# Tuning a minibinder against a MerR family regulator

The binder covered a mostly helical surface on a MerR family transcriptional regulator from Desulfobacca acetoxidans: a long hydrophobic strip with a short loop at one end and glutamates at the other. All structures and effects described here came from a predictive model, not from measurement, and real binding may differ.

Target sequence: MKDAAPLPEGGDSMAKYPQAPGKPGPPLFTRMVAAQLARVSLEFLSLCEAQDLLRPRELAGGEPGYSFEDIQRLVLIRRFHDLLGLDLEAVEVVLHLREQVLYLRARMEEMERRFTLKEKELLEEIESLRRRLAVLQE

Starting binder, 70 residues: MTREELRKELIEFLLDELIEEFEEVPRRPPPGQRRRIVDAMVEIVREAFGETDEPAYRYLIRALRRLRRS

Backbone model:
Amino acid sequence: MKDAAPLPEGGDSMAKYPQAPGKPGPPLFTRMVAAQLARVSLEFLSLCEAQDLLRPRELAGGEPGYSFEDIQRLVLIRRFHDLLGLDLEAVEVVLHLREQVLYLRARMEEMERRFTLKEKELLEEIESLRRRLAVLQE
Amino acid sequence: MTREELRKELIEFLLDELIEEFEEVPRRPPPGQRRRIVDAMVEIVREAFGETDEPAYRYLIRALRRLRRS
Repeated sequence: MKDAAPLPEGGDSMAKYPQAPGKPGPPLFTRMVAAQLARVSLEFLSLCEAQDLLRPRELAGGEPGYSFEDIQRLVLIRRFHDLLGLDLEAVEVVLHLREQVLYLRARMEEMERRFTLKEKELLEEIESLRRRLAVLQE
Repeated sequence: MTREELRKELIEFLLDELIEEFEEVPRRPPPGQRRRIVDAMVEIVREAFGETDEPAYRYLIRALRRLRRS
């Protein structure tokens, strides 16, 4: 059913907005350090891994580890679980939808930025044309 | 067409896409979690857009609250 999204004014396509919020950088922290920084137990972290909410990557020494962005995600998981009472399956749904909200916000902000830039260019062009017309009046 | 009119149409288009993702999710919400998911999403939308008068914010909040009741 899904039609291709209409192109925004300015000719941009969906493919030109690849950045999704929460893209992780390199892994820098062991599982123990990540759990400590997010204030969760290693047991809770293991449950999150089992639910595929986090996937550790290999550190330089071969140990499993997490990036700073992964720790931020783990803090969100803890908050949704502990404060809002979401089980981990529901947390997965919420995190997915959150990514979509953040992506749409970023897309909207970029479109507004491009629209503002175009308006500025048109106003400058109008002023240039006014100066040229003034010169031609003799 | 004014800049504000174009912005409104873009917002409504993006809101429709978000609602479709929420309703046709490849993972169905777990039983008994709908209200908590909607409450979490309201907070996420508030954080992402701020508490503003923007039409997109109001439409999205209203749509999410309607889903909570259905």

The binder's first helix ran along the target from L97 to E119. Its second helix covered the target's G85 to D87 loop and continued over V94 and V101.

## Round 1: V45->M

Binder V45, in the second helix, rested against target V101. With methionine, the modelled interaction was essentially unchanged, and the starting design was retained. The longer side chain still met only V101, so it apparently found nothing more to bury.

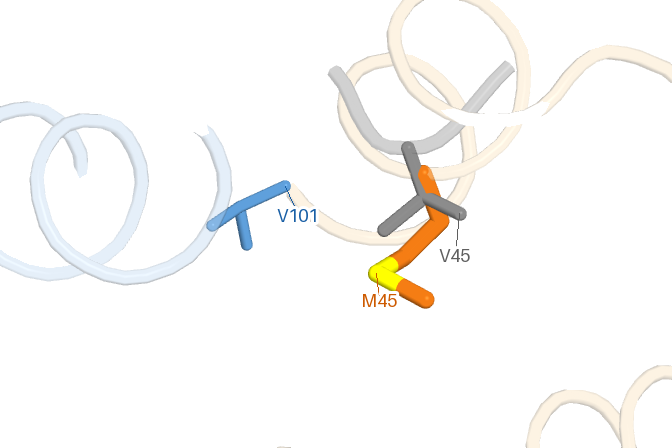
V45->M beside target V101, with the old side chain in gray, the new one in orange and target residues in blue. In every panel, a dashed line is a polar contact in that particular model; only those that persist from model to model count as bonds in the text.

## Round 2: P29->F

P29 sat in the loop between the binder's first two helices and had no consistent target contact. The substitution made the modelled interaction much stronger, giving a new best design so far. The phenyl ring lay against target E89, A90 and V93, probably burying a helical patch that proline had left uncovered.

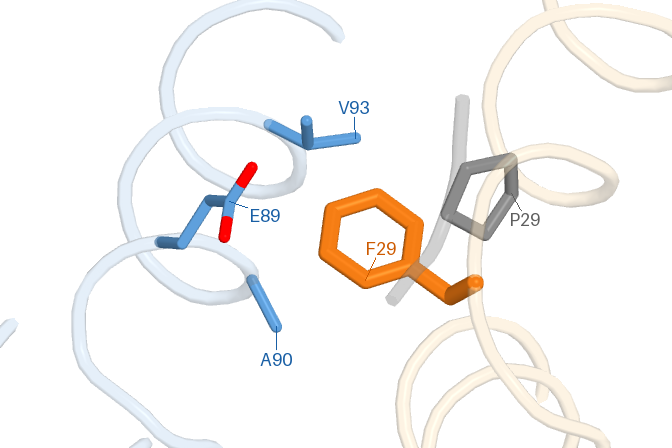
P29->F with target E89, A90 and V93, the old binder superimposed on the new pose.

## Round 3: Q33->Y

In the second helix, binder Q33 touched target L86 and hydrogen-bonded to the backbone of G85 and D87. Tyrosine left the modelled interaction about level and was not kept. It lost the G85 bond but bonded to both the backbone and side chain of D87 while touching L86 and A90, plausibly an even trade.

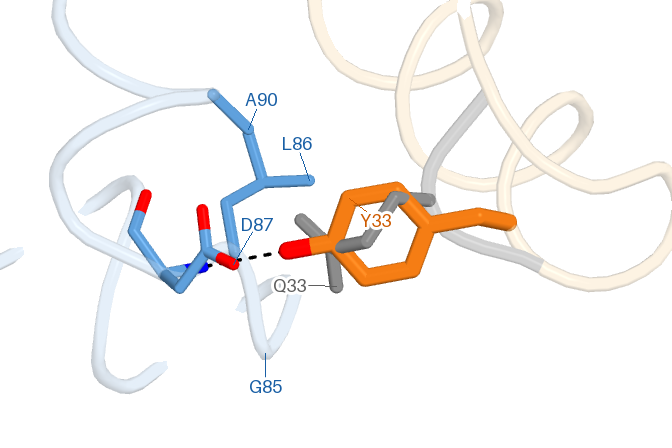
Q33->Y near target G85, L86, D87 and A90.

## Round 4: L15->V/F29->L/A48->L

Binder L15, in the first helix, touched target L104, and the loop's F29 covered target E89, A90 and V93. Binder A48, in the second helix, made a backbone hydrogen bond to target R105. Together the substitutions weakened the modelled interaction and were dropped.

V15 only grazed target L104, L29 kept the ring's partners, and L48 added target V101 and L102. Smaller side chains at binder positions 15 and 29 may have buried less surface, but no substitution was tested separately.

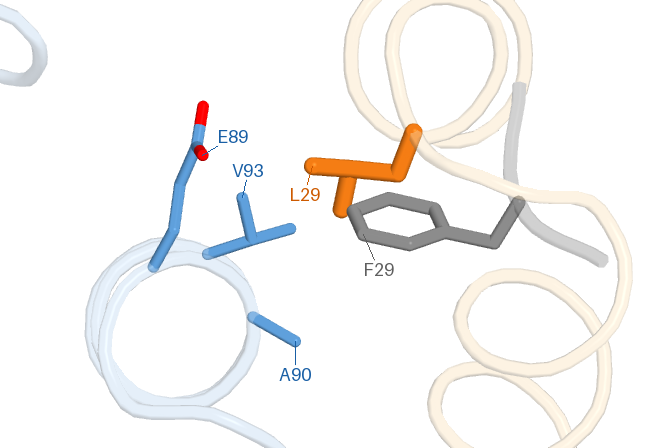
F29->L against target E89, A90 and V93.

## Round 5: Q33->W

Binder Q33, with its backbone bonds to target G85 and D87, was next exchanged for tryptophan. A much weaker modelled interaction resulted, so glutamine stayed. The indole lay across target G85, L86 and D87 without hydrogen bonds, and binder R36, I37 and M41 lost some packing. Since tyrosine had been tolerated, the likely problem was greater bulk combined with the missing bonds.

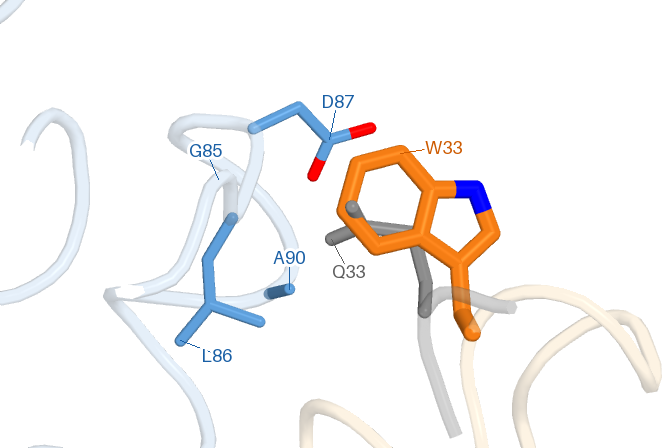
Q33->W alongside target G85, L86, D87 and A90.

## Round 6: R3->K

At the start of the first helix, binder R3 formed salt bridges with target E112 and E119 and a hydrogen bond with T116. The modelled interaction held steady with lysine, which was not adopted. Only the E119 bridge remained, suggesting that arginine's other polar links added little.

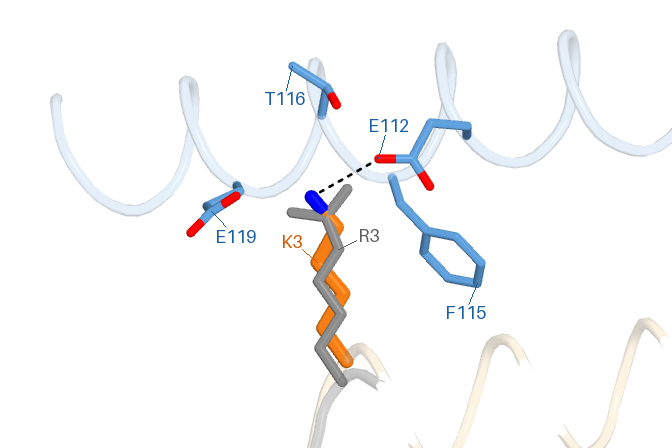
R3->K near target E112, F115, T116 and E119.

## Round 7: R3->H

Histidine replaced the same binder arginine, partner to target E112, T116 and E119. There was no appreciable change in the modelled interaction, and R3 remained. Histidine leaned on target F115 and E119 with no salt bridge, so charge pairing here seemed dispensable, perhaps because water competes well for such groups.

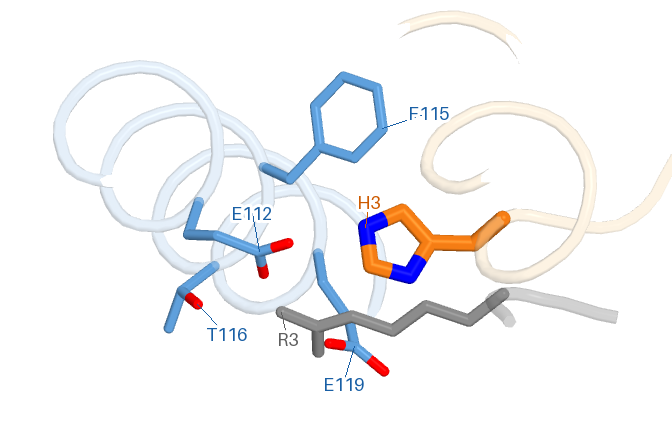
R3->H with target E112, F115, T116 and E119.

## Round 8: L10->I

Binder L10, in the first helix, contacted target M111 and F115. Its isomer made the modelled interaction neither stronger nor weaker and was set aside. Isoleucine reached M111 alone, which suggested that this position did not need F115.

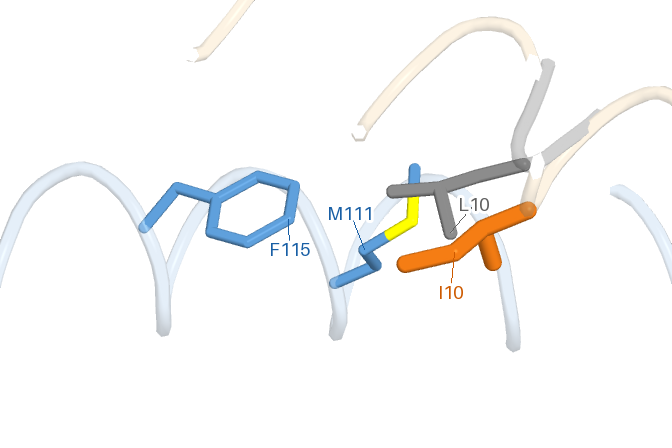
L10->I beside target M111 and F115.

## Round 9: L10->Y

Binder L10, still against target M111 and F115, was changed to tyrosine. The modelled interaction grew stronger, and this became the best design so far. Like isoleucine, tyrosine touched only M111, so the contacts did not explain the gain. One possibility was the favorable way aromatic rings sit against methionine.

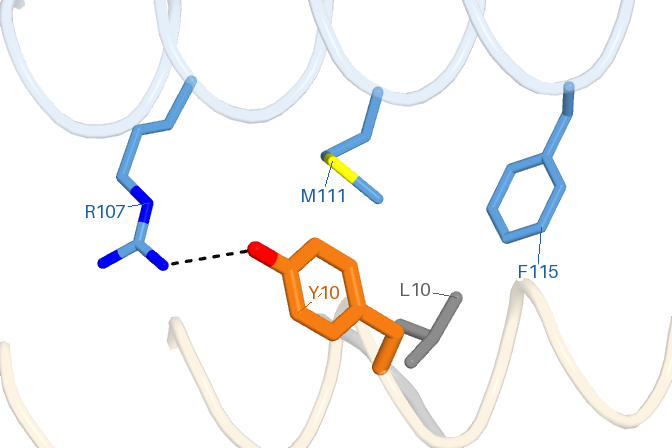
L10->Y among target R107, M111 and F115.

## Round 10: L18->W/I44->V/A48->I

In the binder's first helix, L18 touched target Q100, V101 and L104. In its second, I44 met target F80, R98 and V101, while A48 only brushed target V101, L102 and R105. The combination strengthened the modelled interaction, and all three substitutions were carried forward.

W18 kept leucine's partners, reached target Y17 and L97, and added a hydrogen bond to Q100 and a backbone one to Y17. V44 gave up target V101, while I48 settled against V101, L102 and R105. Binder E21 also gained a salt bridge to target K16. Fuller coverage of the hydrophobic strip was a likely cause, though the credit could not be divided.

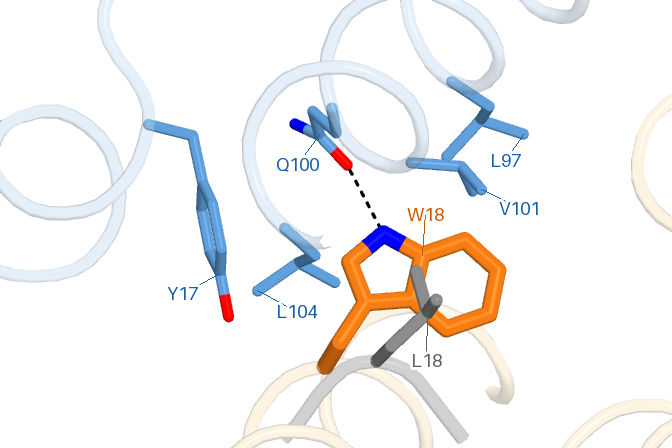
L18->W surrounded by target Y17, L97, Q100, V101 and L104.

## Round 11: R36->K

Binder R36, in the second helix, lay against target G85 and L86 and hydrogen-bonded to the G85 backbone. The modelled interaction came out weaker, and arginine was retained. Lysine preserved the charge and packing but lost the bond, suggesting that the reach and geometry of the guanidinium group mattered.

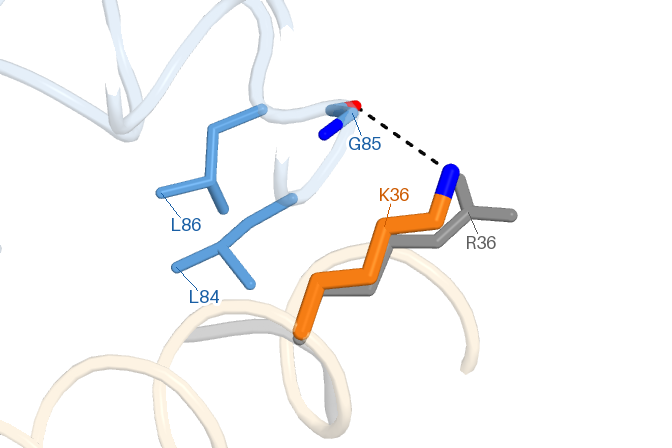
R36->K near target L84, G85 and L86, with the old binder overlaid on the new pose.

## Round 12: E21->N

Binder E21, in the first helix, formed the salt bridge with target K16. Asparagine gave a comparable modelled interaction and was not taken further. It touched target S13 and M14 and bonded to the S13 backbone, which may have offset the lost charge pair.

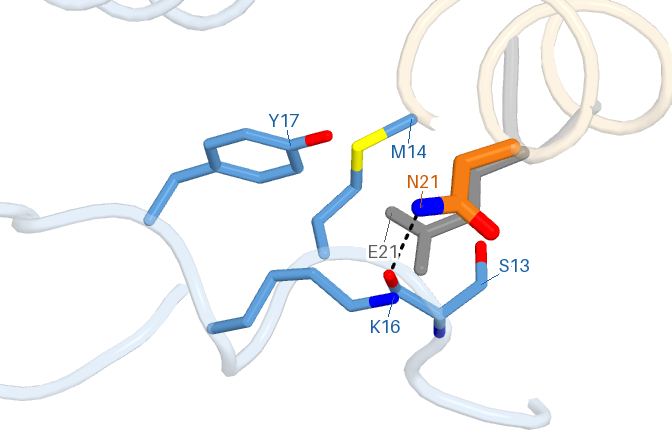
E21->N with target S13, M14, K16 and Y17.

## Round 13: L14->W/E21->D/I48->H

Binder L14, in the first helix, touched target R107, binder E21 paired with target K16, and binder I48 covered target V101, L102 and R105. The modelled interaction weakened sharply, and the set was discarded.

W14 lay on target Y103 and L104, while binder W18 lost its own contact with L104. D21 had no lasting partner, and H48 kept only target L102. Competition between the tryptophans or a polar ring on the hydrophobic strip could have contributed, but these effects were not separated.

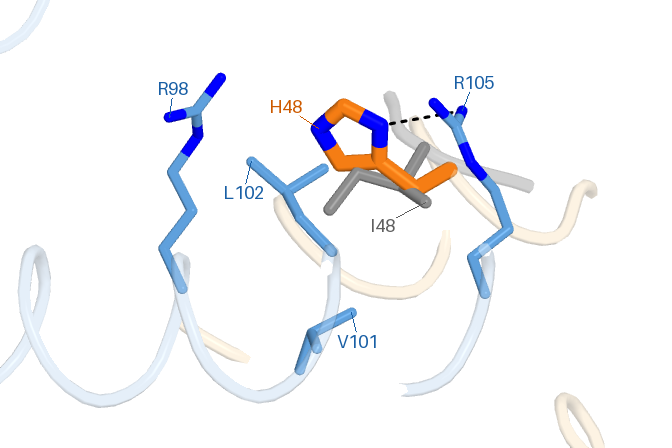
I48->H near target R98, V101, L102 and R105.

## Round 14: E20->A

Binder E20, in the first helix, had no persistent contact with the target. Trimming it to alanine made no real difference to the modelled interaction, and the best design so far stood. Alanine found no partner either, consistent with a position outside the interface.

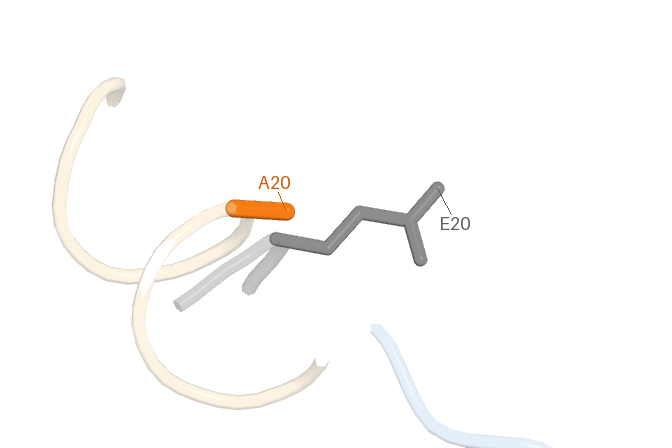
E20->A, with no target residue near enough to be shown.

## Round 15: I11->T/I37->L/I48->F

Three binder isoleucines changed: I11 in the first helix, on target M108; I37 in the second, on target A90 and V94; and I48, on target V101, L102 and R105. This gave a far weaker modelled interaction, and none of the substitutions was kept.

T11 scarcely reached target M108 and M111, and L37 traded target V94 for V93. F48 added target R98, but binder W18 lost its packing with target Y17 and its bond to Q100. Lost hydrophobic contact at position 11 and crowding at 48 were both plausible, with neither isolated.

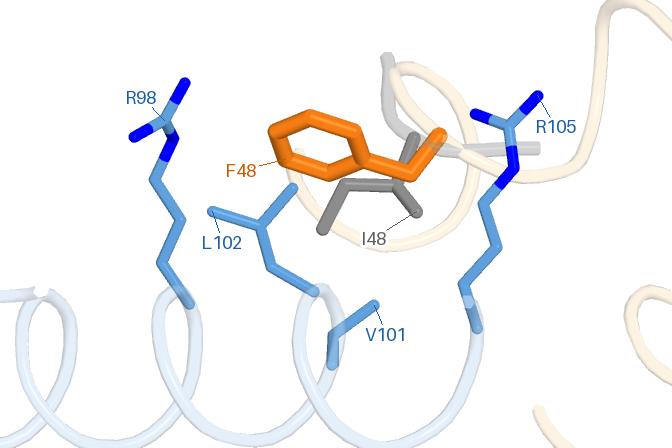
I48->F against target R98, V101, L102 and R105.

## Round 16: E20->A/Q33->M/A63->L

Neither binder E20 nor A63, in the third helix, had a regular target partner. Binder Q33 bonded to the backbone of target G85 and D87 and touched L86 and D87. With all three replaced, the modelled interaction was weaker, so the variant was dropped.

M33 touched target L86, D87 and A90 without hydrogen bonds, while A20 and L63 stayed clear of the target. As E20->A alone had been neutral, the lost loop bonds were the likeliest cause, although an indirect effect of L63 remained possible.

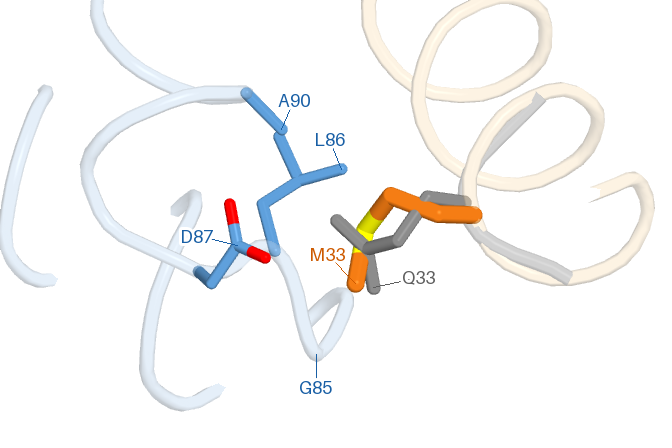
Q33->M beside target G85, L86, D87 and A90.

## Round 17: I48->Y

Binder I48, resting on target V101, L102 and R105, was changed on its own. Tyrosine weakened the modelled interaction greatly and was rejected. It gained a hydrogen bond to target R98 but lost V101, and binder W18 lost its packing with target Y17 and L97 and its bond to Q100. The ring probably fitted poorly and disturbed the seating of the neighboring helix.

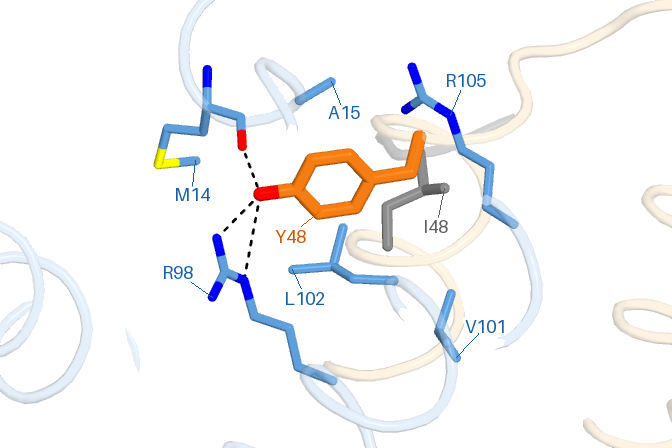
I48->Y with target M14, A15, R98, V101, L102 and R105.

## The final design and what the target favored

The best design overall came from round 10 and carried L10->Y/L18->W/P29->F/I44->V/A48->I. Its modelled interaction was much stronger than that of the starting binder, and its interface was predicted with confidence.

Final sequence: MTREELRKEYIEFLLDEWIEEFEEVPRRFPPGQRRRIVDAMVEVVREIFGETDEPAYRYLIRALRRLRRS

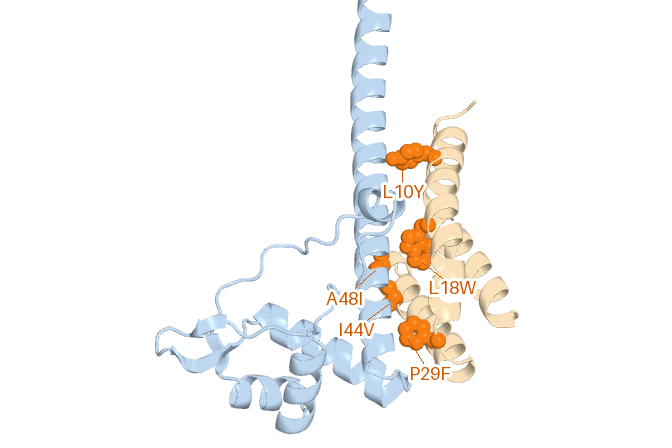
The whole final complex, with the target in pale blue, the binder in pale orange and side chains that differ from the start as orange spheres.

The predictions favored broad hydrophobic coverage of the target's helical strip. The clearest evidence was for aromatic binder residues at position 29, over target E89, A90 and V93, and at position 10, beside target M111. In the middle, binder W18, V44 and I48 were favored as a set, placing a large ring near target Y17 and Q100 and a branched aliphatic side chain on target V101 and L102.

At the target's G85 to D87 loop, the predictions favored side chains able to hydrogen-bond to the backbone: arginine at binder position 36 and glutamine, or equally tyrosine, at 33. Binder positions 3, 20, 21 and 45 tolerated the single substitutions tried. The changes to avoid were those that removed the loop bonds, especially tryptophan at 33, and rings at 48, where tyrosine was disfavored alone and histidine and phenylalanine appeared only in combinations predicted to be much weaker.